Learning Binder Design on a Response Regulator

The target is a response regulator receiver and ANTAR domain protein from Alphaproteobacteria, possibly just one domain of it: MVGKRRVLVIEDEYLTAMDLTETLEELGFDVCGIARTEDEAVEVAALEHPDLITADVRLLDGDGITAVRRITAASPVPVVYISSSDADLNERAPQAIRVGKPFNAAMISQAIETALRAAPRANR

The starting design is a minibinder of 91 residues: MFRIVKVKGKYREVEGEAPPGTPQRMAYSVKQVGDKVRISALVEVDGRVFLVKHDVDAPSEDRVDAVVEVNGRPFRFRKDGDEVTLERLPR

The two are predicted to dock like this:
């Protein structure tokens, strides 16, 4: 991988968001924003134009699958979901690229590489 | 002057509502990176969250007293072991 890709992190648990941010930065990514809700995620994505999204599936106020759908309807962006359970993804986004909790750098890196390779051009 | 901050791991928050322009809560990480100490933090101010990233001179990861920027404004980050504060500085 060359250059720094900009990542939006959708996560409402501050410690988890910090751990993920550190992991992403160690891997050579630039975290350009953190969003805690669906509305924040849409707003930050529109302002920051991320190259990639990592999204926790469940948010205290809303859910990451809906947030990603709203963002990617406007502008296609590769996505990796962070999940402690596959049930929601299997039902609502069965093709989704995902990483389980707990995660490590290798798992995150592999998932991102897969998402970047699988990403079609704009208009998804 | 900040009010008492709840401590849980690398997470701090002000009890009650923080004064305008001051931190309500943060999660942070302080690591030695070569000659520098890296401060990374997620800081909530006025209902918004900001990502703070600075490499600073400090004696160690446990002894930090540095100015960082949060949304373009200066704050003083202090760490003495597990005692951690973030205080808005005058303009």
């Amino acid at each position: 991988m060359v250059g720094k890709r900009r990542v939006l992190v959708i996560e409402d648990e501050y410690l988890t968001a910090m751990d993920l941010t550190e992991t992403l930065e160690e891997l050579g990514f630039d975290v350009c924003g953190i969003a805690r809700t669906e509305d924040e995620a849409v707003e930050v994505a529109a302002l920051e134009h991320p190259d990639l999204i990592t999204a926790d599936v469940r948010l205290l106020d809303g859910d990451g699958i809906t947030a990603v759908r709203r963002i990617t309807a406007a502008s296609p962006v590769p996505v990796v979901y962070i999940s402690s359970s596959d049930a929601d993804l299997n039902e609502r986004a069965p093709q989704a690229i995902r990483v389980g909790k707990p995660f490590n750098a290798a798992m995150i890196s592999q998932a991102i590489e897969t998402a970047l390779r699988a990403a079609p051009r704009a208009n998804r | 002057m900040f009010r008492i901050v709840k401590v849980k791991g690398k997470y701090r928050e002000v009890e009650g509502e923080a004064p305008p322009g001051t931190p309500q809560r943060m999660a942070y990480s302080v690591k030695q990176v070569g000659d520098k100490v890296r401060i990374s933090a997620l800081v909530e101010v006025d209902g918004r969250v900001f990502l703070v990233k600075h490499d600073v001179d400090a004696p160690s990861e446990d002894r930090v007293d540095a100015v960082v920027e949060v949304n373009g404004r200066p704050f003083r980050f202090r760490k003495d072991g597990d005692e951690v504060t973030l205080e808005r500085l005058p303009r």

The site centres on a target helix that presents Y14, L15 and M18 alongside the acidic D19, E22 and E25, with target V31, I34 and R36 nearby. All structures and effects on binding described here are computed predictions, not measurements.

The starting binder lays its strands across this site. Binder Y11, R25, A27, L42 and V49 surround target Y14, while binder E44 hydrogen bonds to that tyrosine and forms a salt bridge with target R36. Binder L51 rests on target V31, and binder S29, K31 and K53 meet acidic target residues. Each candidate is made from, and compared with, the best design so far, called the incumbent. Substitutions are always in the binder.

Q: What does R25->V do in the third strand?

A: Computed binding goes down sharply. Binder R25 lies against target Y14, and with valine there the candidate cannot be placed reliably on the target. Arginine's long side chain can cover an aromatic ring, and a short, branched valine probably lacks the reach.

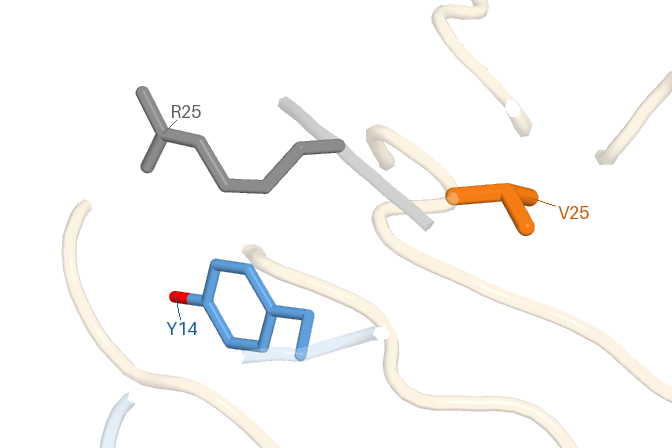
R25->V is shown beside target Y14, with the old side chain in gray, the new one in orange and the target residue in blue. In every panel, a dashed line is a polar contact in that particular model; some don't hold up in repeat predictions, and the text doesn't count them.

Q: How does Y11->T, in the second strand, fare?

A: It ranks far worse. Binder Y11 sits against target Y14 and L15, whereas the threonine candidate has no dependable bound arrangement. Losing a broad ring plausibly leaves too little surface to cover this hydrophobic patch.

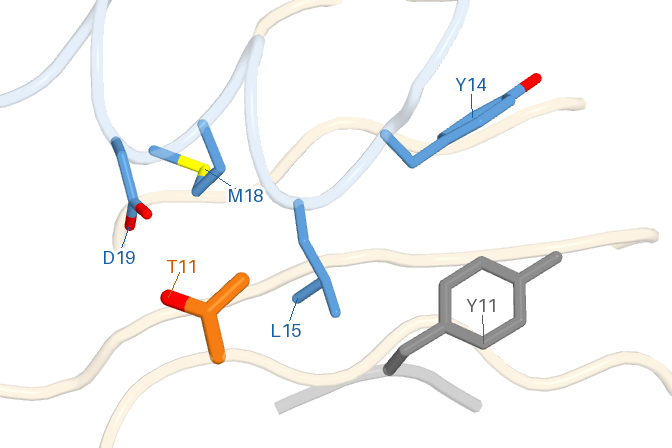
Y11->T is laid onto the earlier design's pose, near target Y14, L15, M18 and D19.

Q: What happens with K6->G/V7->E in the first strand?

A: The modelled interface improves, and this candidate becomes the incumbent. Neither old residue has a steady target contact, and the new ones only graze target L15. The larger changes are elsewhere: binder K8 now lies against target L15 and forms a salt bridge with target D19, and binder K10 pairs with target E22.

Binder Y11 leaves target Y14 and L15 to rest on target M18 and hydrogen bond to target E22, while binder A27 loses target M18. The pair seems to let the binder settle with two lysines facing the helix's acids, though neither substitution can be credited alone.

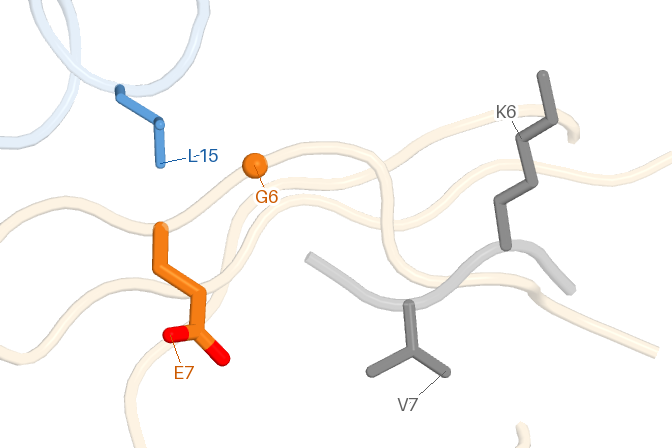
K6->G/V7->E is shown near target L15, with the old binder laid onto the new pose.

Q: What is the effect of Y11->R/R48->N, in the second and fifth strands?

A: The predicted effect is negative. Binder R11 keeps the contact with target M18 and replaces tyrosine's hydrogen bond with salt bridges to target D19 and E22. However, binder K10 loses its bridge to target E22, and binder K8 comes off target L15. Binder position 48 only brushes target R36 in either form. The arginine may compete for acids that the lysines already serve, but its effect is not isolated.

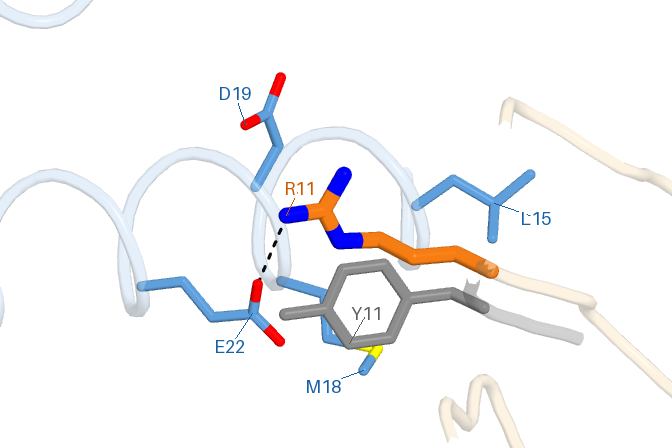
Y11->R is shown with target L15, M18, D19 and E22.

Q: Where does K8->H/A27->V, in the first and third strands, rank?

A: It ranks far worse than the incumbent. Histidine at binder position 8 still meets target L15 but makes no salt bridge to target D19, as expected of a shorter, mostly neutral side chain. Binder V27 reaches target L15 as well as Y14, while binder E13 loses its contacts with both. The missing charge, crowding by valine, or both could be responsible.

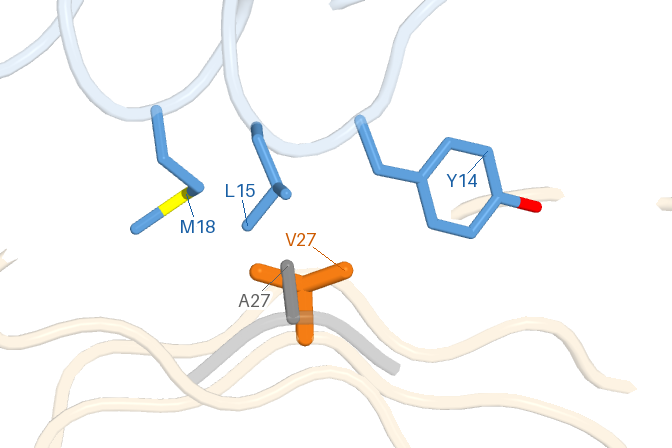
A27->V is shown with target Y14, L15 and M18.

Q: What follows from G47->D, in the loop between the fourth and fifth strands?

A: Computed binding goes up, and D47 is carried forward. The backbone hydrogen bond between this position and target R36 is present before and after, so no new contact explains the gain at this stage. A reasonable inference is that a negative charge is welcome beside that arginine.

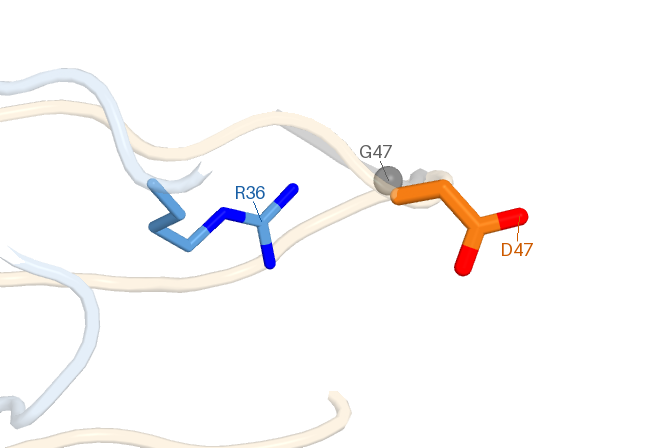
G47->D is shown next to target R36.

Q: How does the design respond to K10->E, in the loop after the first strand?

A: The modelled interface deteriorates badly. The salt bridge from binder K10 to target E22 disappears, the glutamate finds no lasting partner, and binder E13 slips off target Y14. An acid here is probably repelled by the acidic side of the helix.

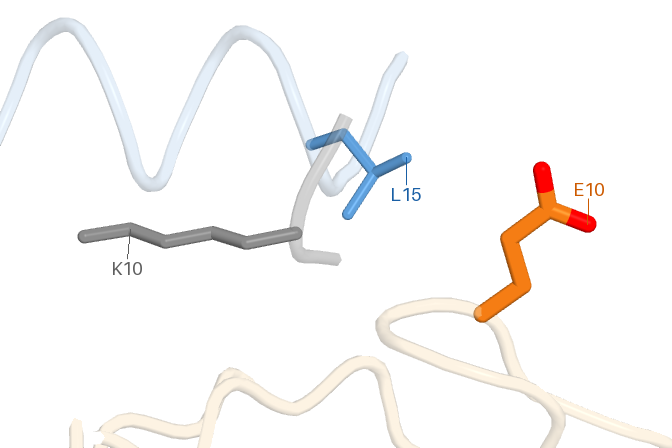
K10->E is shown with target L15, the old binder being laid onto the new pose.

Q: Does Q24->R, in the third strand, make a difference?

A: It is expected to help, and it joins G6, E7 and D47 in the incumbent. Neither glutamine nor arginine touches the target consistently here, so direct contacts do not explain the gain. Longer-range attraction to an acidic target is one possibility.

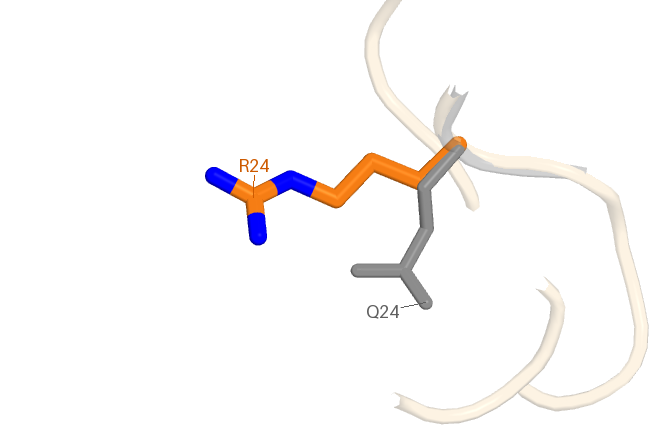
Q24->R is shown with no target residue close enough to draw.

Q: What comes of Y11->V/A41->I, in the second and fourth strands?

A: The predicted effect is strongly negative. Binder V11 touches target L15 in place of tyrosine's contacts with target M18 and E22, and binder I41 loses alanine's faint contact with target M18. Binder S29 and K31 pick up target E22 and E26, but binder K8 and E13 lose target L15, and binder E44 no longer lies against target Y14. This fits the earlier loss with threonine, another short, branched residue at position 11, although I41 may contribute.

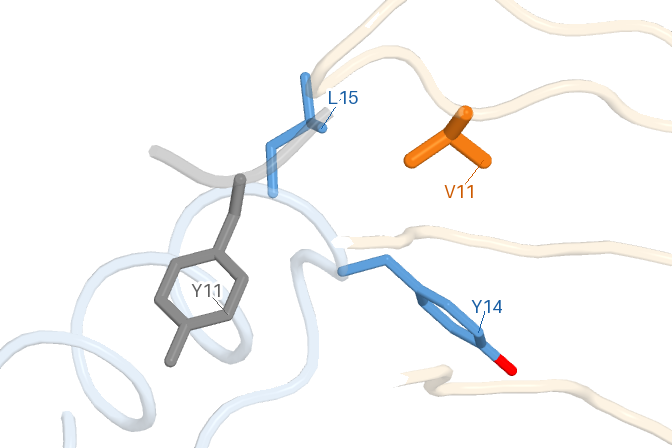
Y11->V is shown near target Y14 and L15, with the old binder laid onto the new pose.

Q: What does G6->L do in the first strand?

A: Computed binding drops steeply. Binder G6 only skims target L15, and leucine makes no steady contact at all. Binder L42 gains target A17, but binder K8 comes off target L15, binder K10 off target E22 and binder Y11 off target M18. Glycine's small size or backbone freedom may be what lets this stretch settle, which would also fit the gain when K6 was replaced.

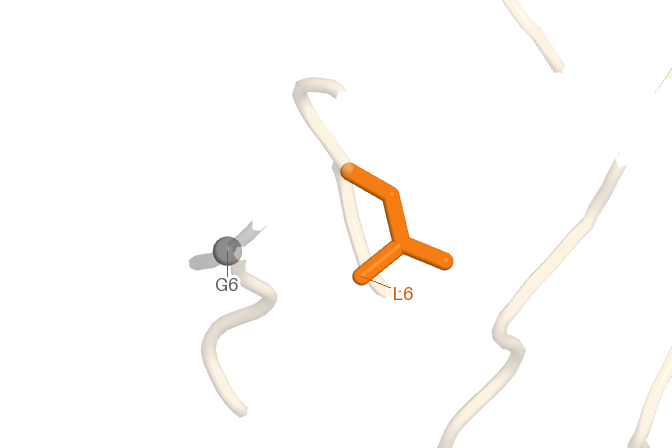
G6->L is shown with the old binder laid onto the new pose and no target residue near enough to draw.

Q: How does K8->N/R25->G, in the first and third strands, compare?

A: This candidate ranks far worse, and its position on the target is uncertain. It removes both the lysine that serves target L15 and D19 and the arginine that covers target Y14. Replacing binder R25 alone was already very costly in the starting design, so the result says little about asparagine itself.

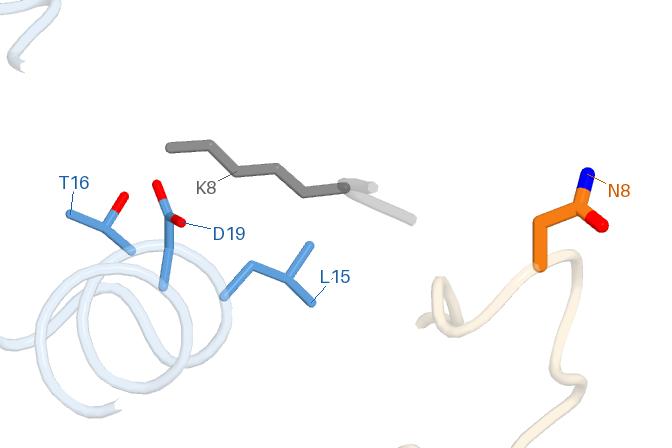
K8->N is laid onto the earlier design's pose, beside target L15, T16 and D19.

Q: What happens with E44->R in the fourth strand?

A: It is expected to hurt a great deal. Binder E44 lies against target Y14, hydrogen bonds to it and forms a salt bridge with target R36. Arginine keeps only the packing and puts a positive charge close to target R36. Lost polar bonds and added repulsion are the likely causes.

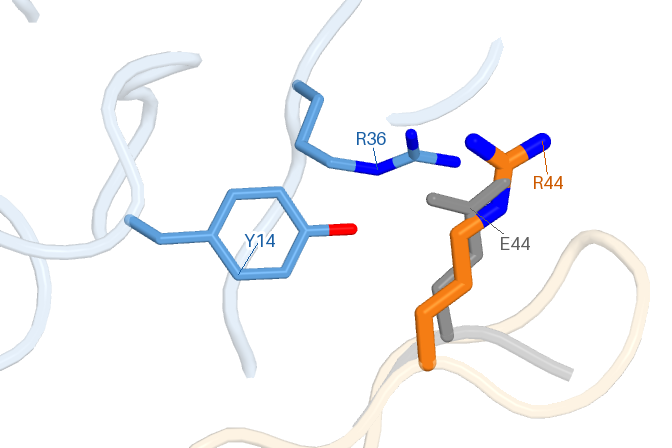
E44->R is shown with target Y14 and R36.

Q: How does R12->S, in the second strand, turn out?

A: The modelled interface deteriorates greatly. Binder R12 has just a glancing contact with target L15, and serine has no steady one, but their neighbours shift. Binder K10 and Y11 both lose target E22, and binder Y11 moves from target M18 to Y14, while binder S29 and K31 engage target E22 and E26. These contacts resemble the starting design's, suggesting that R12 indirectly supports the newer arrangement.

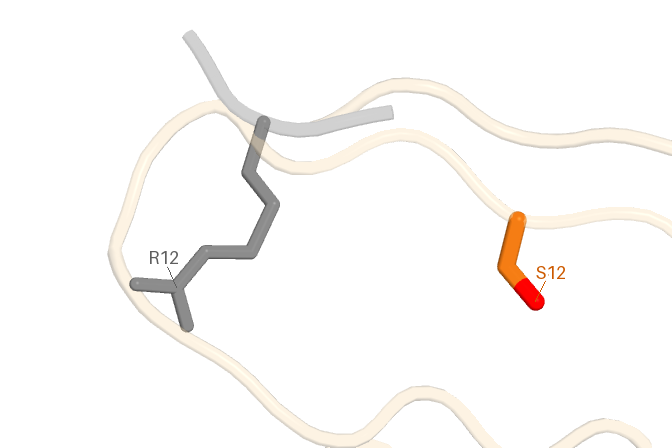
R12->S is shown with the old binder laid onto the new pose and no target residue within drawing range.

Q: What is the effect of K8->R/D47->G, in the first strand and a loop?

A: Computed binding goes down. Binder R8 stays against target L15 but makes a hydrogen bond to target T16 instead of the salt bridge to target D19. In the current incumbent, binder D47 also forms a salt bridge with target R36, and glycine retains only the backbone hydrogen bond. Two charge pairs are lost together, and since G47 undoes an earlier gain, the arginine cannot be judged separately.

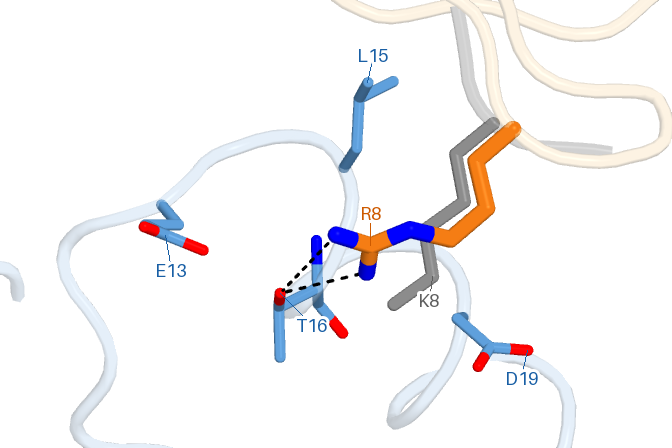
K8->R is shown with target residues E13, L15, T16 and D19.

Q: Where does K10->D/R25->V, in a loop and the third strand, rank?

A: It ranks far worse. Neither new residue holds on to the target, so the lysine's bridge to target E22 and the arginine's contact with target Y14 both vanish. Binder K8, A27 and L42 lose target L15, Y14 and I34, respectively. New contacts from binder M26 to target Y14, and from binder R48 to target C32 and E48, apparently do not compensate. The result agrees with the single substitutions at both positions.

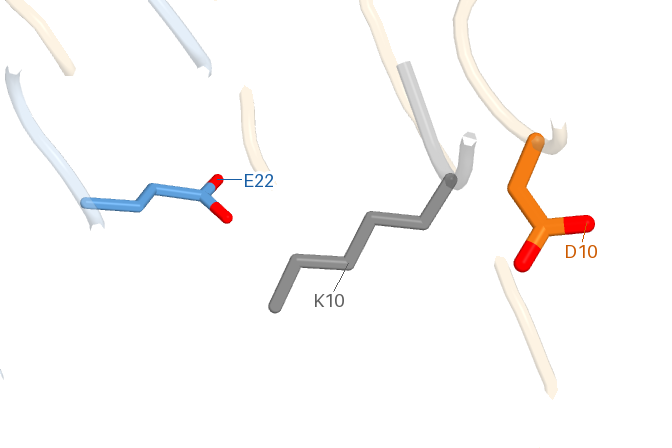
K10->D is shown with target E22.

Q: What does E13->L do in the second strand?

A: The predicted effect is large and negative. Despite its charge, binder E13 packs against both target Y14 and L15. Leucine keeps only target Y14, while binder L42 gains target A17. Losing target L15 may matter, but the contacts do not fully explain so large a fall. A more hydrophobic residue does not automatically fit a hydrophobic patch better.

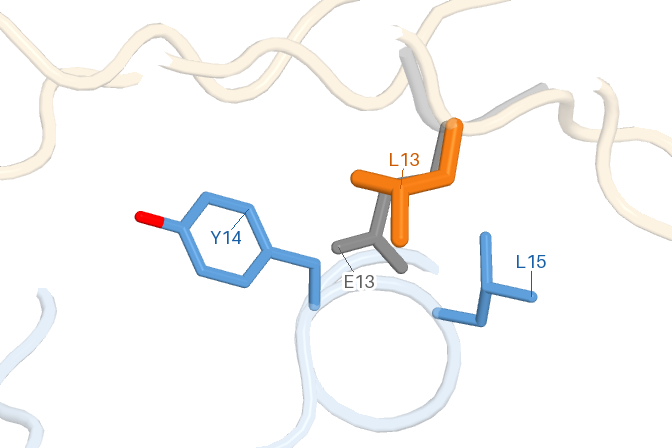
E13->L is shown with target Y14 and L15.

Q: How does E44->D fare in the fourth strand?

A: Computed binding falls a long way. Aspartate keeps all of glutamate's contacts: the packing and hydrogen bond with target Y14, and the salt bridge with target R36. The contacts therefore give no explanation. Being one carbon shorter, aspartate may reach both partners only with poorer geometry.

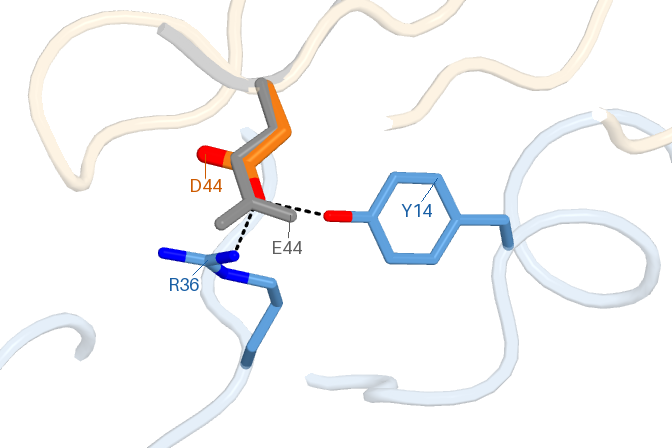
E44->D is shown with target Y14 and R36.

Q: What follows from G16->Y, in the loop after the second strand?

A: It is expected to hurt. Neither residue makes a steady target contact, so the cause is not visible at the interface. The loop may prefer a backbone shape that glycine adopts more easily.

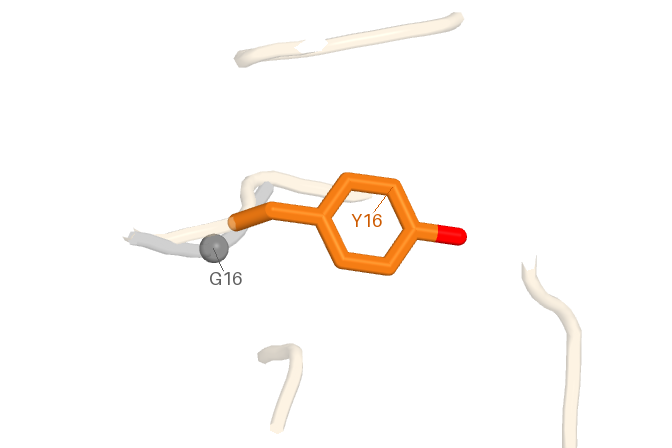
G16->Y is shown with no target residue close enough to draw.

Q: What happens with S40->R in the fourth strand?

A: The candidate ranks worse. Binder S40 makes only light contact with target M18, whereas arginine forms a salt bridge with target E25. Binder K53 also gains a bridge to target D30 and a hydrogen bond to the backbone of target V31. These added contacts do not explain the loss, though target E25 already has a partner in binder K53, and a bulky second one may cost more than it returns.

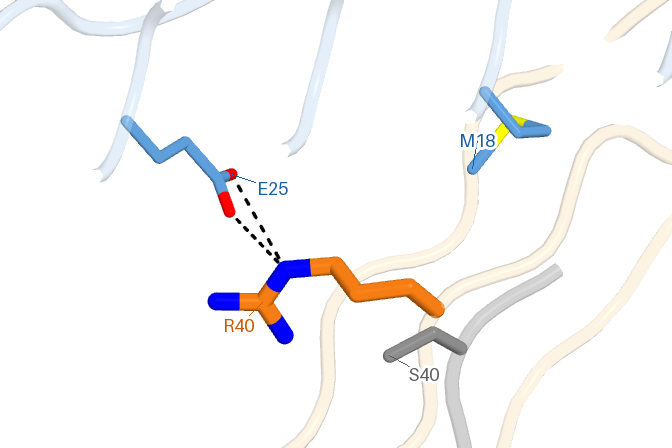
S40->R is shown with target M18 and E25.

The best design overall carries K6->G/V7->E/Q24->R/G47->D. It ranks far better than the start, and its interface is predicted with confidence.

Its sequence is: MFRIVGEKGKYREVEGEAPPGTPRRMAYSVKQVGDKVRISALVEVDDRVFLVKHDVDAPSEDRVDAVVEVNGRPFRFRKDGDEVTLERLPR

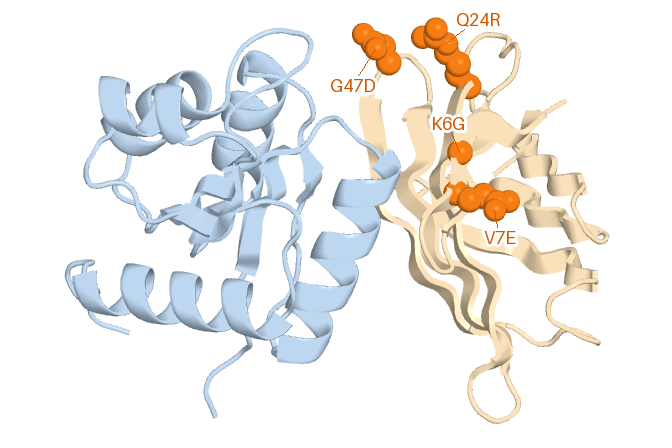
The whole final complex is shown with the target in pale blue, the binder in pale orange and the side chains that differ from the start as orange spheres.

The predictions favor a binder that encloses target Y14 and covers the hydrophobic surface around it. Binder E13, R25, A27, L42, E44 and V49 all meet that ring, with L42 extending to target M18 and I34, and binder L51 covering target T21, V31 and I34. Position 25 appears to need a long side chain, and position 13 prefers glutamate to leucine. Position 44 favors glutamate's charge and length for joining target Y14 and R36. The hydrophobic residues at binder positions 42, 49 and 51 are never varied, so their role is inferred from contacts alone.

Around that core, the predictions favor complementary charges: binder lysines at 8, 10 and 53 facing target D19, E22 and E25, and binder D47 beside target R36. Of these, positions 10 and 47 have the support of single substitutions. Tyrosine is favored at binder position 11, where it can both cover target M18 and hydrogen bond to target E22. Binder G6, R12, G16 and R24 are also preferred over the alternatives tried, despite little or no target contact.

The changes to avoid, by these predictions, are an acid at binder position 10, a positive or shortened side chain at 44, short residues at 11 or 25, and bulk in place of the glycines at 6 and 16. Extra salt bridges to target acids that already have partners bring no predicted gain in the candidates that make them.